A surface crowded with lysines and arginines poses an awkward chemical problem. Their charged tips invite salt bridges, but water competes for every one, and their long, flexible stems offer only narrow strips of nonpolar surface to pack against. The site considered here, on the helices of a CHAD domain-containing protein from Flavobacteriales, is such a surface. None of the binders described has been made or assayed, so every structure and every effect on binding is a computed prediction.

The target sequence is: MKIESIVTIKKELQHLPMEDLLALCLRLGKFKKENKALLTYLLFESHDEDGYIASVKSTLDELFEGMNTDSYFYMKKTIRKILRQIRVYSRYSNKKTTEVELLLYFCERLNQLKPSIHRNRTLSNLYERQIISIKKKISVLHEDLQYDYNLQLQDLRQ

The starting design, a 91-residue minibinder, is: GPDDEAFEAIIDDLLAEVAEAKQLRKAAKENGNEEKFAEAQDDIFDIFAEIHEIQSEIEDPKLRKAFKRILGRKAKEKGLEEEMQAYIKSQ

Folding the sequences together gives this model.
Amino acid sequence: MKIESIVTIKKELQHLPMEDLLALCLRLGKFKKENKALLTYLLFESHDEDGYIASVKSTLDELFEGMNTDSYFYMKKTIRKILRQIRVYSRYSNKKTTEVELLLYFCERLNQLKPSIHRNRTLSNLYERQIISIKKKISVLHEDLQYDYNLQLQDLRQ
Amino acid sequence: GPDDEAFEAIIDDLLAEVAEAKQLRKAAKENGNEEKFAEAQDDIFDIFAEIHEIQSEIEDPKLRKAFKRILGRKAKEKGLEEEMQAYIKSQ
């Protein structure tokens, strides 16, 4: 079976009546949890991006609070899972600032962990890679936003 | 050059973690510990996701291609090709 291009799919969708488009959206939402989550974001969260970010940060807080900190081995596993979740939540949004906000928060929370992640080579390297990644993501934002985000990034690089 | 050395260092560190997780997965299978097995499998995929995120953020196509080559070579040298292909297929 050939998978059609987005351009071809768009041309076909443009000919459908509203009720057929609704049925397609519902079938996509039922097909995968990720599709349902994307629809939820688009319908209920996208008009209030700050509210979405605050909600995601609350979810991240729960993940950090549930972390097993008995060793860097356990911390490392959870930290990577949290980072993966941030990328999932960022992908639902079409605003580039959302990922920057969530990654800055992630690094802030990493710095608060006990025992300190900076005493472990692997976690320290993971942290520095995020700092570098955030700097690149800031550089492609509108000029008005870069200054304030770079100040926040500077505070993380002590 | 200096970019290749940096890429090799990053890839070596992350693939060493994959190799560690692979050993834990093997031990979990031998012990019949389904929970530890699933945990190790998730760890392997999370590390490859990080590697591919790093790769995707390389802007220069020539450097991104060099990263891919070094990754493929080192994964083969460490016996991790099957794990890498399983991750790619899962995407």

The binder meets the target with two helices. On the first, D13 pairs with target R121, E17 pairs with target K76 and R80, and L24 rests against target F73. On the second, E39 and D43 share target K77, E50 bridges target R80 and R129, E53 pairs with target R87, and E57 reaches target S133 and K137. Binder I47 and I54 lie against target R80 and R129, respectively. Each round makes substitutions in the working design, the best binder so far, and is judged against it.

Round 1 makes E17L and E20I, and the modelled interaction gets much weaker. Binder E17 forms salt bridges with target K76 and R80, while E20, a turn further along the first helix, only grazes target F73. The variant has no reliable pose, so its contacts cannot be read. Leucine cannot pair with a positive charge, which makes the loss at position 17 the likelier cause, although the two substitutions are not tested apart.

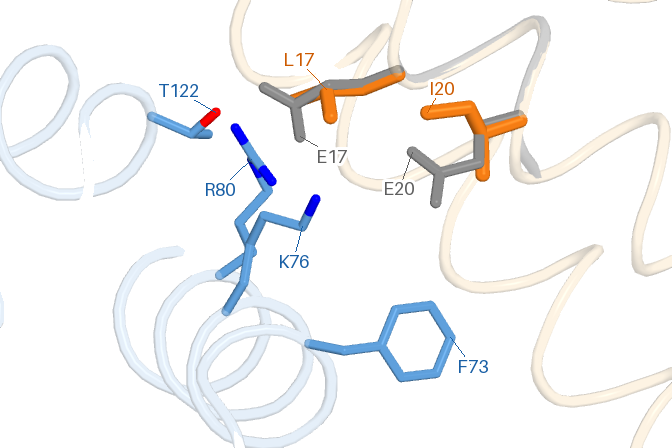
E17L and E20I are laid onto the earlier design's pose near target F73, K76, R80 and T122, with old side chains in gray, new ones in orange and target residues in blue. In every panel, a dashed line is a polar contact in that particular model; the discussion ignores those that don't recur across predictions.

Round 2 tries E53Q, which strengthens the modelled interaction. The glutamate packs against target R87 and pairs with its charge, whereas the glutamine only brushes target L83, Q130 and S133. Elsewhere, binder D46 settles against target R80, and binder E57 loses its salt bridge to target K137. These contacts do not readily explain the gain, though a neutral amide may be cheaper than a carboxylate to shield from water here. Q53 enters the working design.

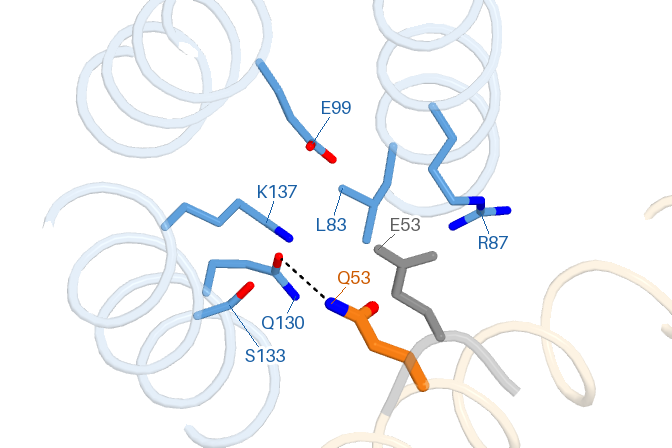
E53Q is shown with target L83, R87, E99, Q130, S133 and K137.

With E50F in round 3, the modelled interaction weakens sharply. Binder E50, in the middle of the second helix, pairs with target R80 and R129 and also packs against the latter. With phenylalanine there, no dependable pose emerges. An aromatic ring can stack on an arginine, but it cannot offset the charge, and its bulk may not fit between these two.

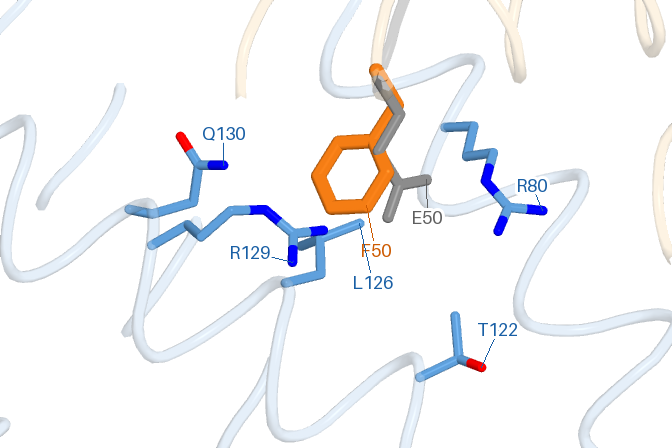
E50F is laid onto the earlier design's pose among target R80, T122, L126, R129 and Q130.

Round 4 combines D42N and E59Y, and the result is a far weaker modelled interaction. Binder position 42 skims target R84 both before and after. In the loop beyond the second helix, E59 lightly touches target K136, and the tyrosine makes a similarly faint contact with target V140. The more telling changes are distant: binder D13 loses its salt bridge to target R121, and binder E17 loses target K76, which pairs with binder E20 instead. Removing two negative charges may unsettle how the binder sits, but neither substitution can be blamed individually.

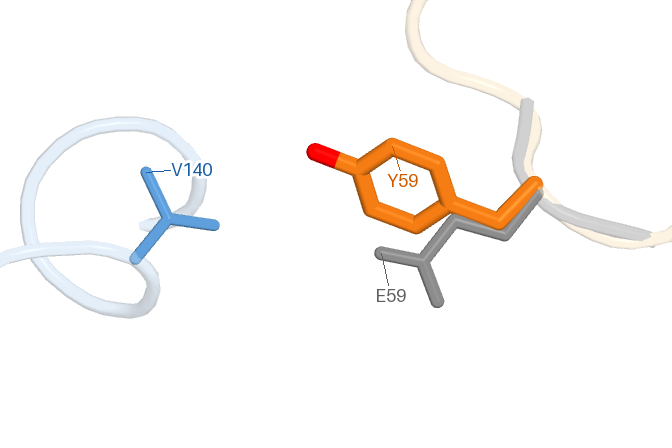
E59Y is shown near target V140, with the old binder laid onto the new pose.

In round 5, D42Q leaves the modelled interaction essentially unchanged. The longer glutamine packs against target R84, which the aspartate hardly reaches, but the added contact brings no evident benefit. The working design keeps D42.

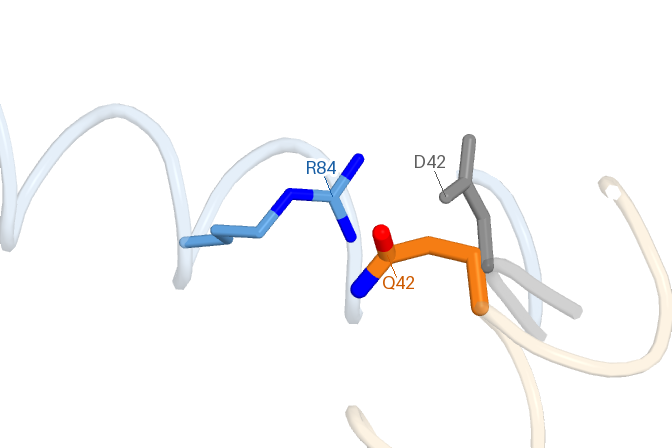
D42Q is shown beside target R84.

Round 6 brings A6K, A9Q and I54V together, and the modelled interaction becomes much stronger. Binder position 6 has no lasting contact with the target as either alanine or lysine. Q9 reaches target R121, which A9 does not, and V54 packs against target R129 just as I54 does. The new contact may help, as may a slightly smaller side chain against the arginine, but the credit cannot be divided and the contacts hardly account for so large a gain. All three substitutions are carried forward.

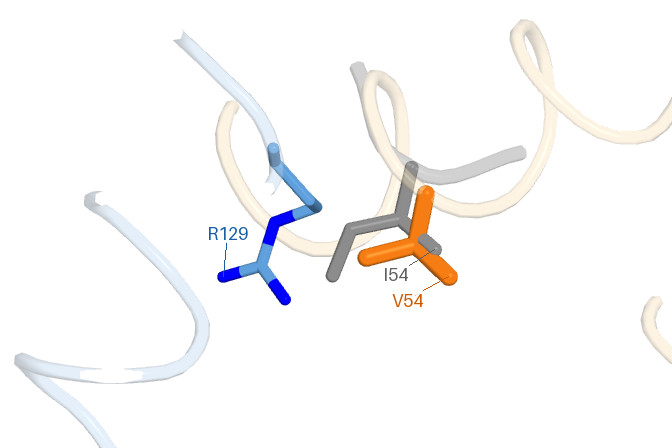
I54V is shown against target R129.

The modelled interaction gets weaker in round 7, with D42Q, D43Y and E50D. Binder Q42 again packs against target R84. Y43 lies against target K77 and R80 but gives up the salt bridge that D43 makes with that lysine. D50 keeps both of the glutamate's salt bridges, yet the shorter side chain packs against target R80 in place of L126 and R129. Since D42Q alone made little difference earlier, the lost charge at 43 and the shortened reach at 50 are the main suspects.

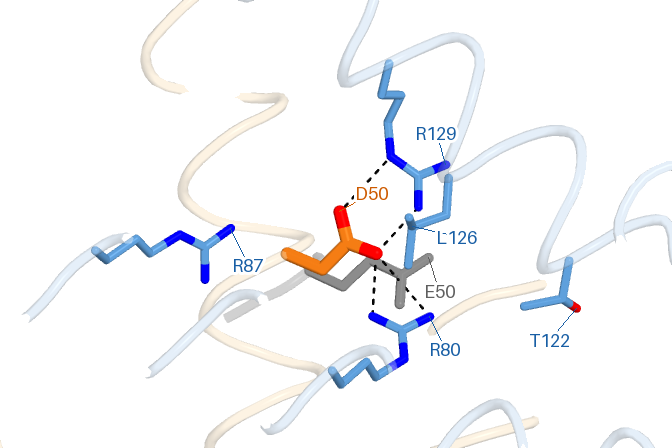
E50D is shown among target R80, R87, T122, L126 and R129.

Round 8 introduces L24Y and D46W, weakening the modelled interaction greatly. Binder L24 packs against target F73, whereas the tyrosine finds no stable partner. Binder D46 lies against target R80 and R84 and forms a salt bridge with the latter; tryptophan retains only the packing on R84. Binder Q53 also loses the hydrogen bonds it makes in the working design to target R87 and Q130. Both larger side chains end up doing less than the ones they replace, which suggests that extra bulk is hard to use here.

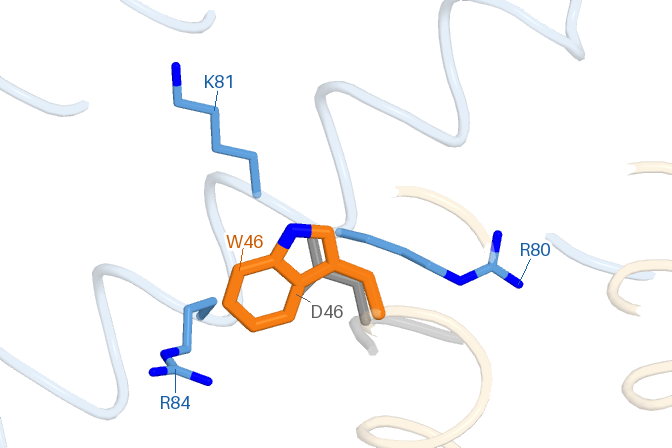
D46W is shown with target R80, K81 and R84.

Round 9 makes D42Q alone on the current working design, and the modelled interaction holds about level. Once more a glancing contact with target R84 becomes real packing, to no clear effect, and D42 stays. This supports the reading that the loss in round 7 comes from the other substitutions.

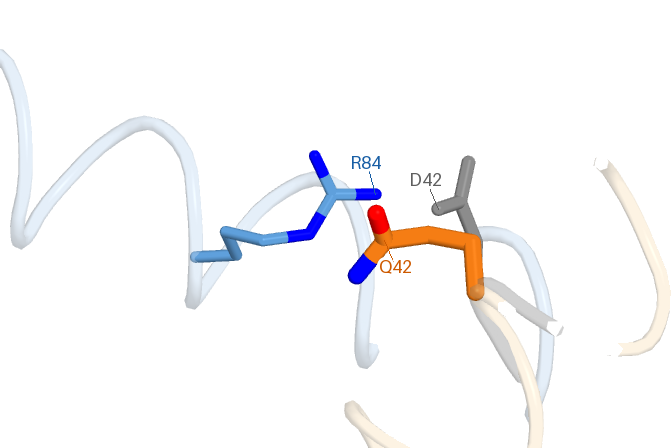
D42Q is shown next to target R84.

I10Q, in round 10, makes the modelled interaction neither stronger nor weaker to any clear degree. Binder I10 has no persistent target contact, and the glutamine adds a hydrogen bond to target R129. Meanwhile, binder E59 loses the salt bridge it has by now formed with target K136. The two changes may cancel, or both may be worth little so close to water. The substitution is not kept.

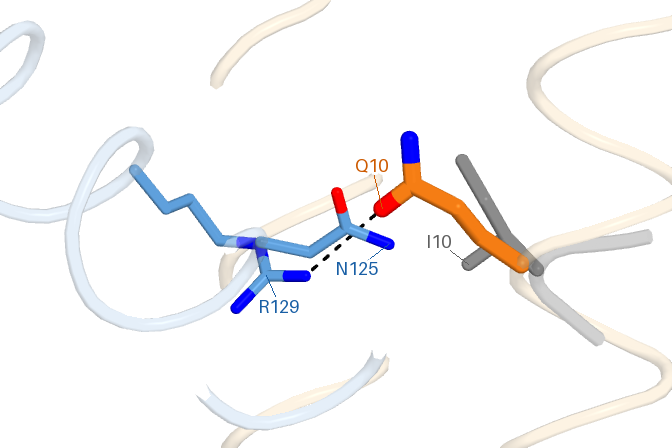
I10Q is shown near target N125 and R129.

Round 11 makes D13N, E20Q and Q53Y, and the modelled interaction is weaker by a wide margin. Binder N13 only brushes target R121 and N125, where D13 has a salt bridge to the arginine. Position 20 exchanges packing on target F73 for a faint touch on target T122. Y53 packs against target R87 and hydrogen-bonds to target E99, replacing the glutamine's bonds to target R87 and Q130. The whole pose shifts, and binder E17 lets go of target K76 and T122. Lost charge on the first helix and added bulk on the second could each contribute.

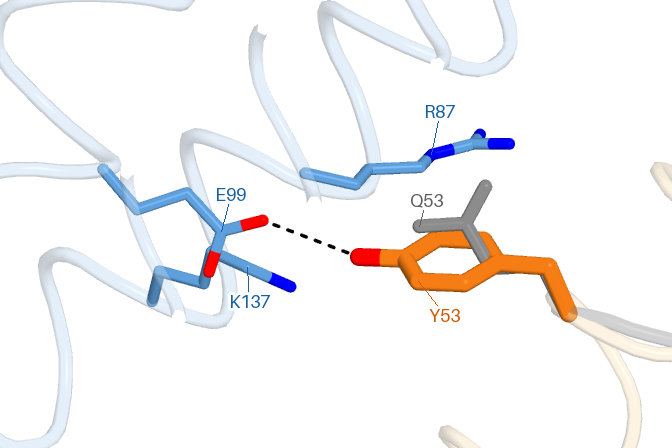
Q53Y is shown with target R87, E99 and K137, with the old binder laid onto the new pose.

Round 12 pairs E17Q with D43S, and the modelled interaction comes out far weaker. Binder Q17 still hydrogen-bonds to target R80 and touches target T122, but the salt bridges to target K76 and R80 are gone. S43 makes no steady contact, whereas D43 both packs and pairs with target K77. Glutamine is nearly the same shape as glutamate, so the result points toward charge, although the truncation at 43 may carry part or all of the cost.

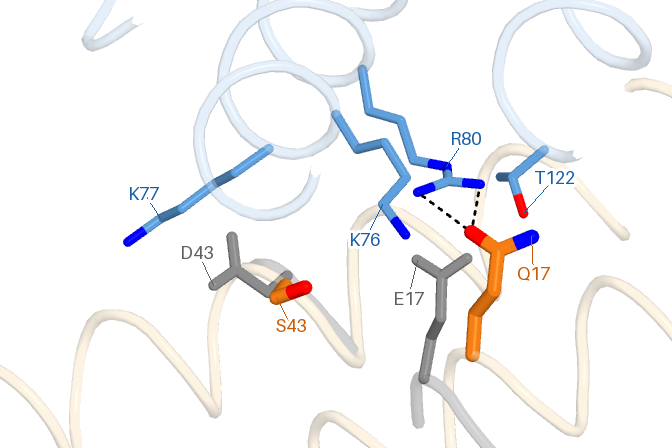
E17Q and D43S are shown with target K76, K77, R80 and T122.

After E17D and E59K in round 13, the modelled interaction stays about the same. Binder D17 keeps the salt bridges to target K76 and R80, giving up only the hydrogen bond to target T122. K59 loses the pairing with target K136 and finds no replacement. Unless the two effects offset each other, position 17 seems to need its charge more than its length, and the loop's salt bridge seems dispensable. Neither substitution is adopted.

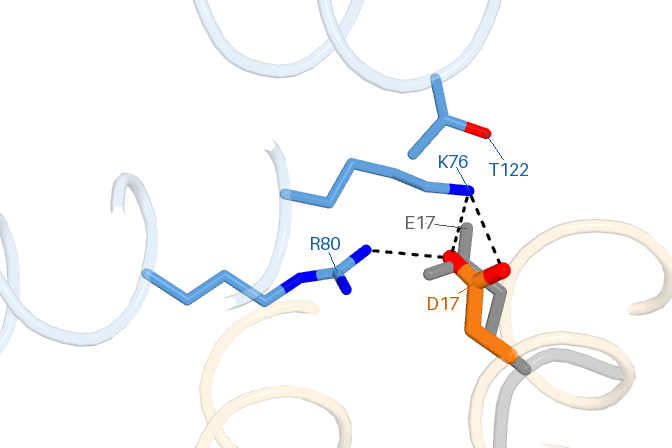
E17D is shown with target K76, R80 and T122.

Round 14 tries E57L and E59D, and the modelled interaction grows stronger. Binder E57, at the end of the second helix, offers only a salt bridge to target K136. The leucine packs against target R129, I132, S133 and K136, with a backbone hydrogen bond to that lysine, while D59 preserves the loop's salt bridge to it. Binder L24 slips off target F73, and binder Q53 loses its bond to target R87. The gain probably comes from leucine covering a patch formed by the isoleucine and the neighbouring nonpolar stems, though the two substitutions are not separated. Both join the working design.

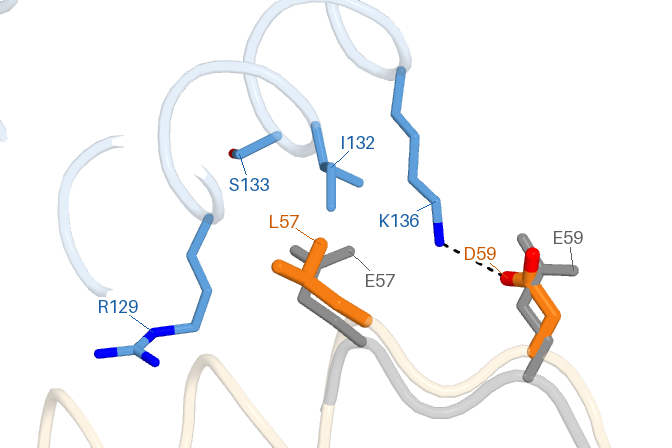
E57L and E59D are shown with target R129, I132, S133 and K136.

In round 15, L57R makes the modelled interaction much weaker. All of the leucine's packing disappears, and the arginine holds no steady contact; binder Q53 regains its hydrogen bond to target R87, but that does not compensate. A positive charge between target R129 and K136 is probably repelled, leaving the nonpolar patch uncovered. The working design keeps L57.

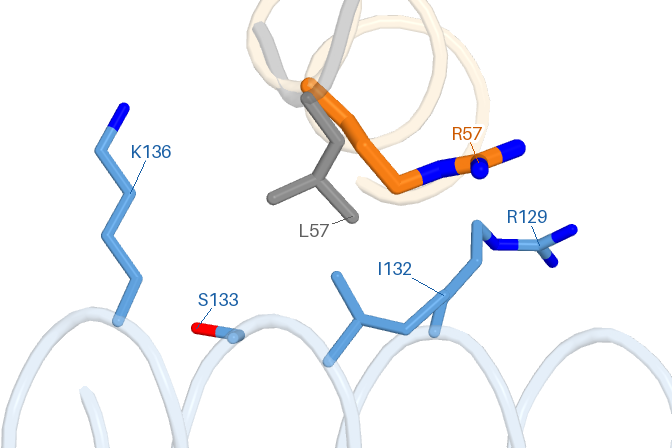
L57R is shown with target R129, I132, S133 and K136.

The best design overall is the one from round 14, carrying A6K, A9Q, E53Q, I54V, E57L and E59D. Its modelled interaction is far stronger than that of the starting design, and its interface is predicted with confidence.

Its sequence is: GPDDEKFEQIIDDLLAEVAEAKQLRKAAKENGNEEKFAEAQDDIFDIFAEIHQVQSLIDDPKLRKAFKRILGRKAKEKGLEEEMQAYIKSQ

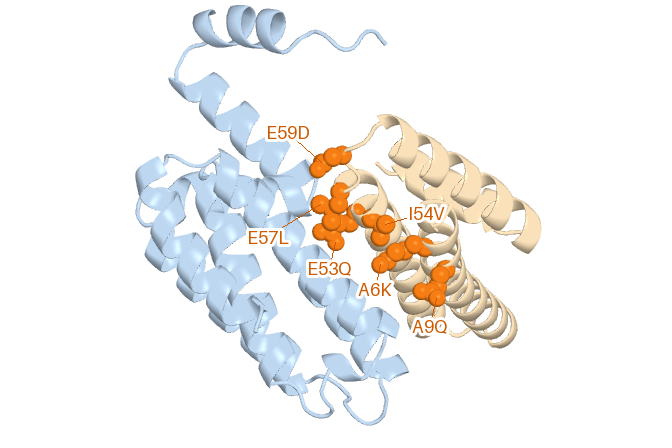
The final complex is shown with the target in pale blue, the binder in pale orange and the side chains that differ from the start as orange spheres.

The predictions favor a binder that meets this target's central positive charges with carboxylates. Binder position 17 serves target K76 and R80, apparently with either glutamate or aspartate, and position 50 serves target R80 and R129, with glutamate the safer choice. Aspartates at binder positions 13, 43 and 46 pair with target R121, K77 and R84, and are worth keeping, although they were only ever changed alongside other residues.

Toward the end of the second helix, the predictions favor uncharged side chains: glutamine at binder position 53, near target Q130, valine at 54, against target R129, and leucine at 57, on the patch around target I132. Binder positions 10 and 42, and probably 59, allow some freedom. The changes to avoid, by these predictions, are removing the central negative charges, putting large aromatic rings in place of the interface's polar residues, and setting a positive charge at position 57.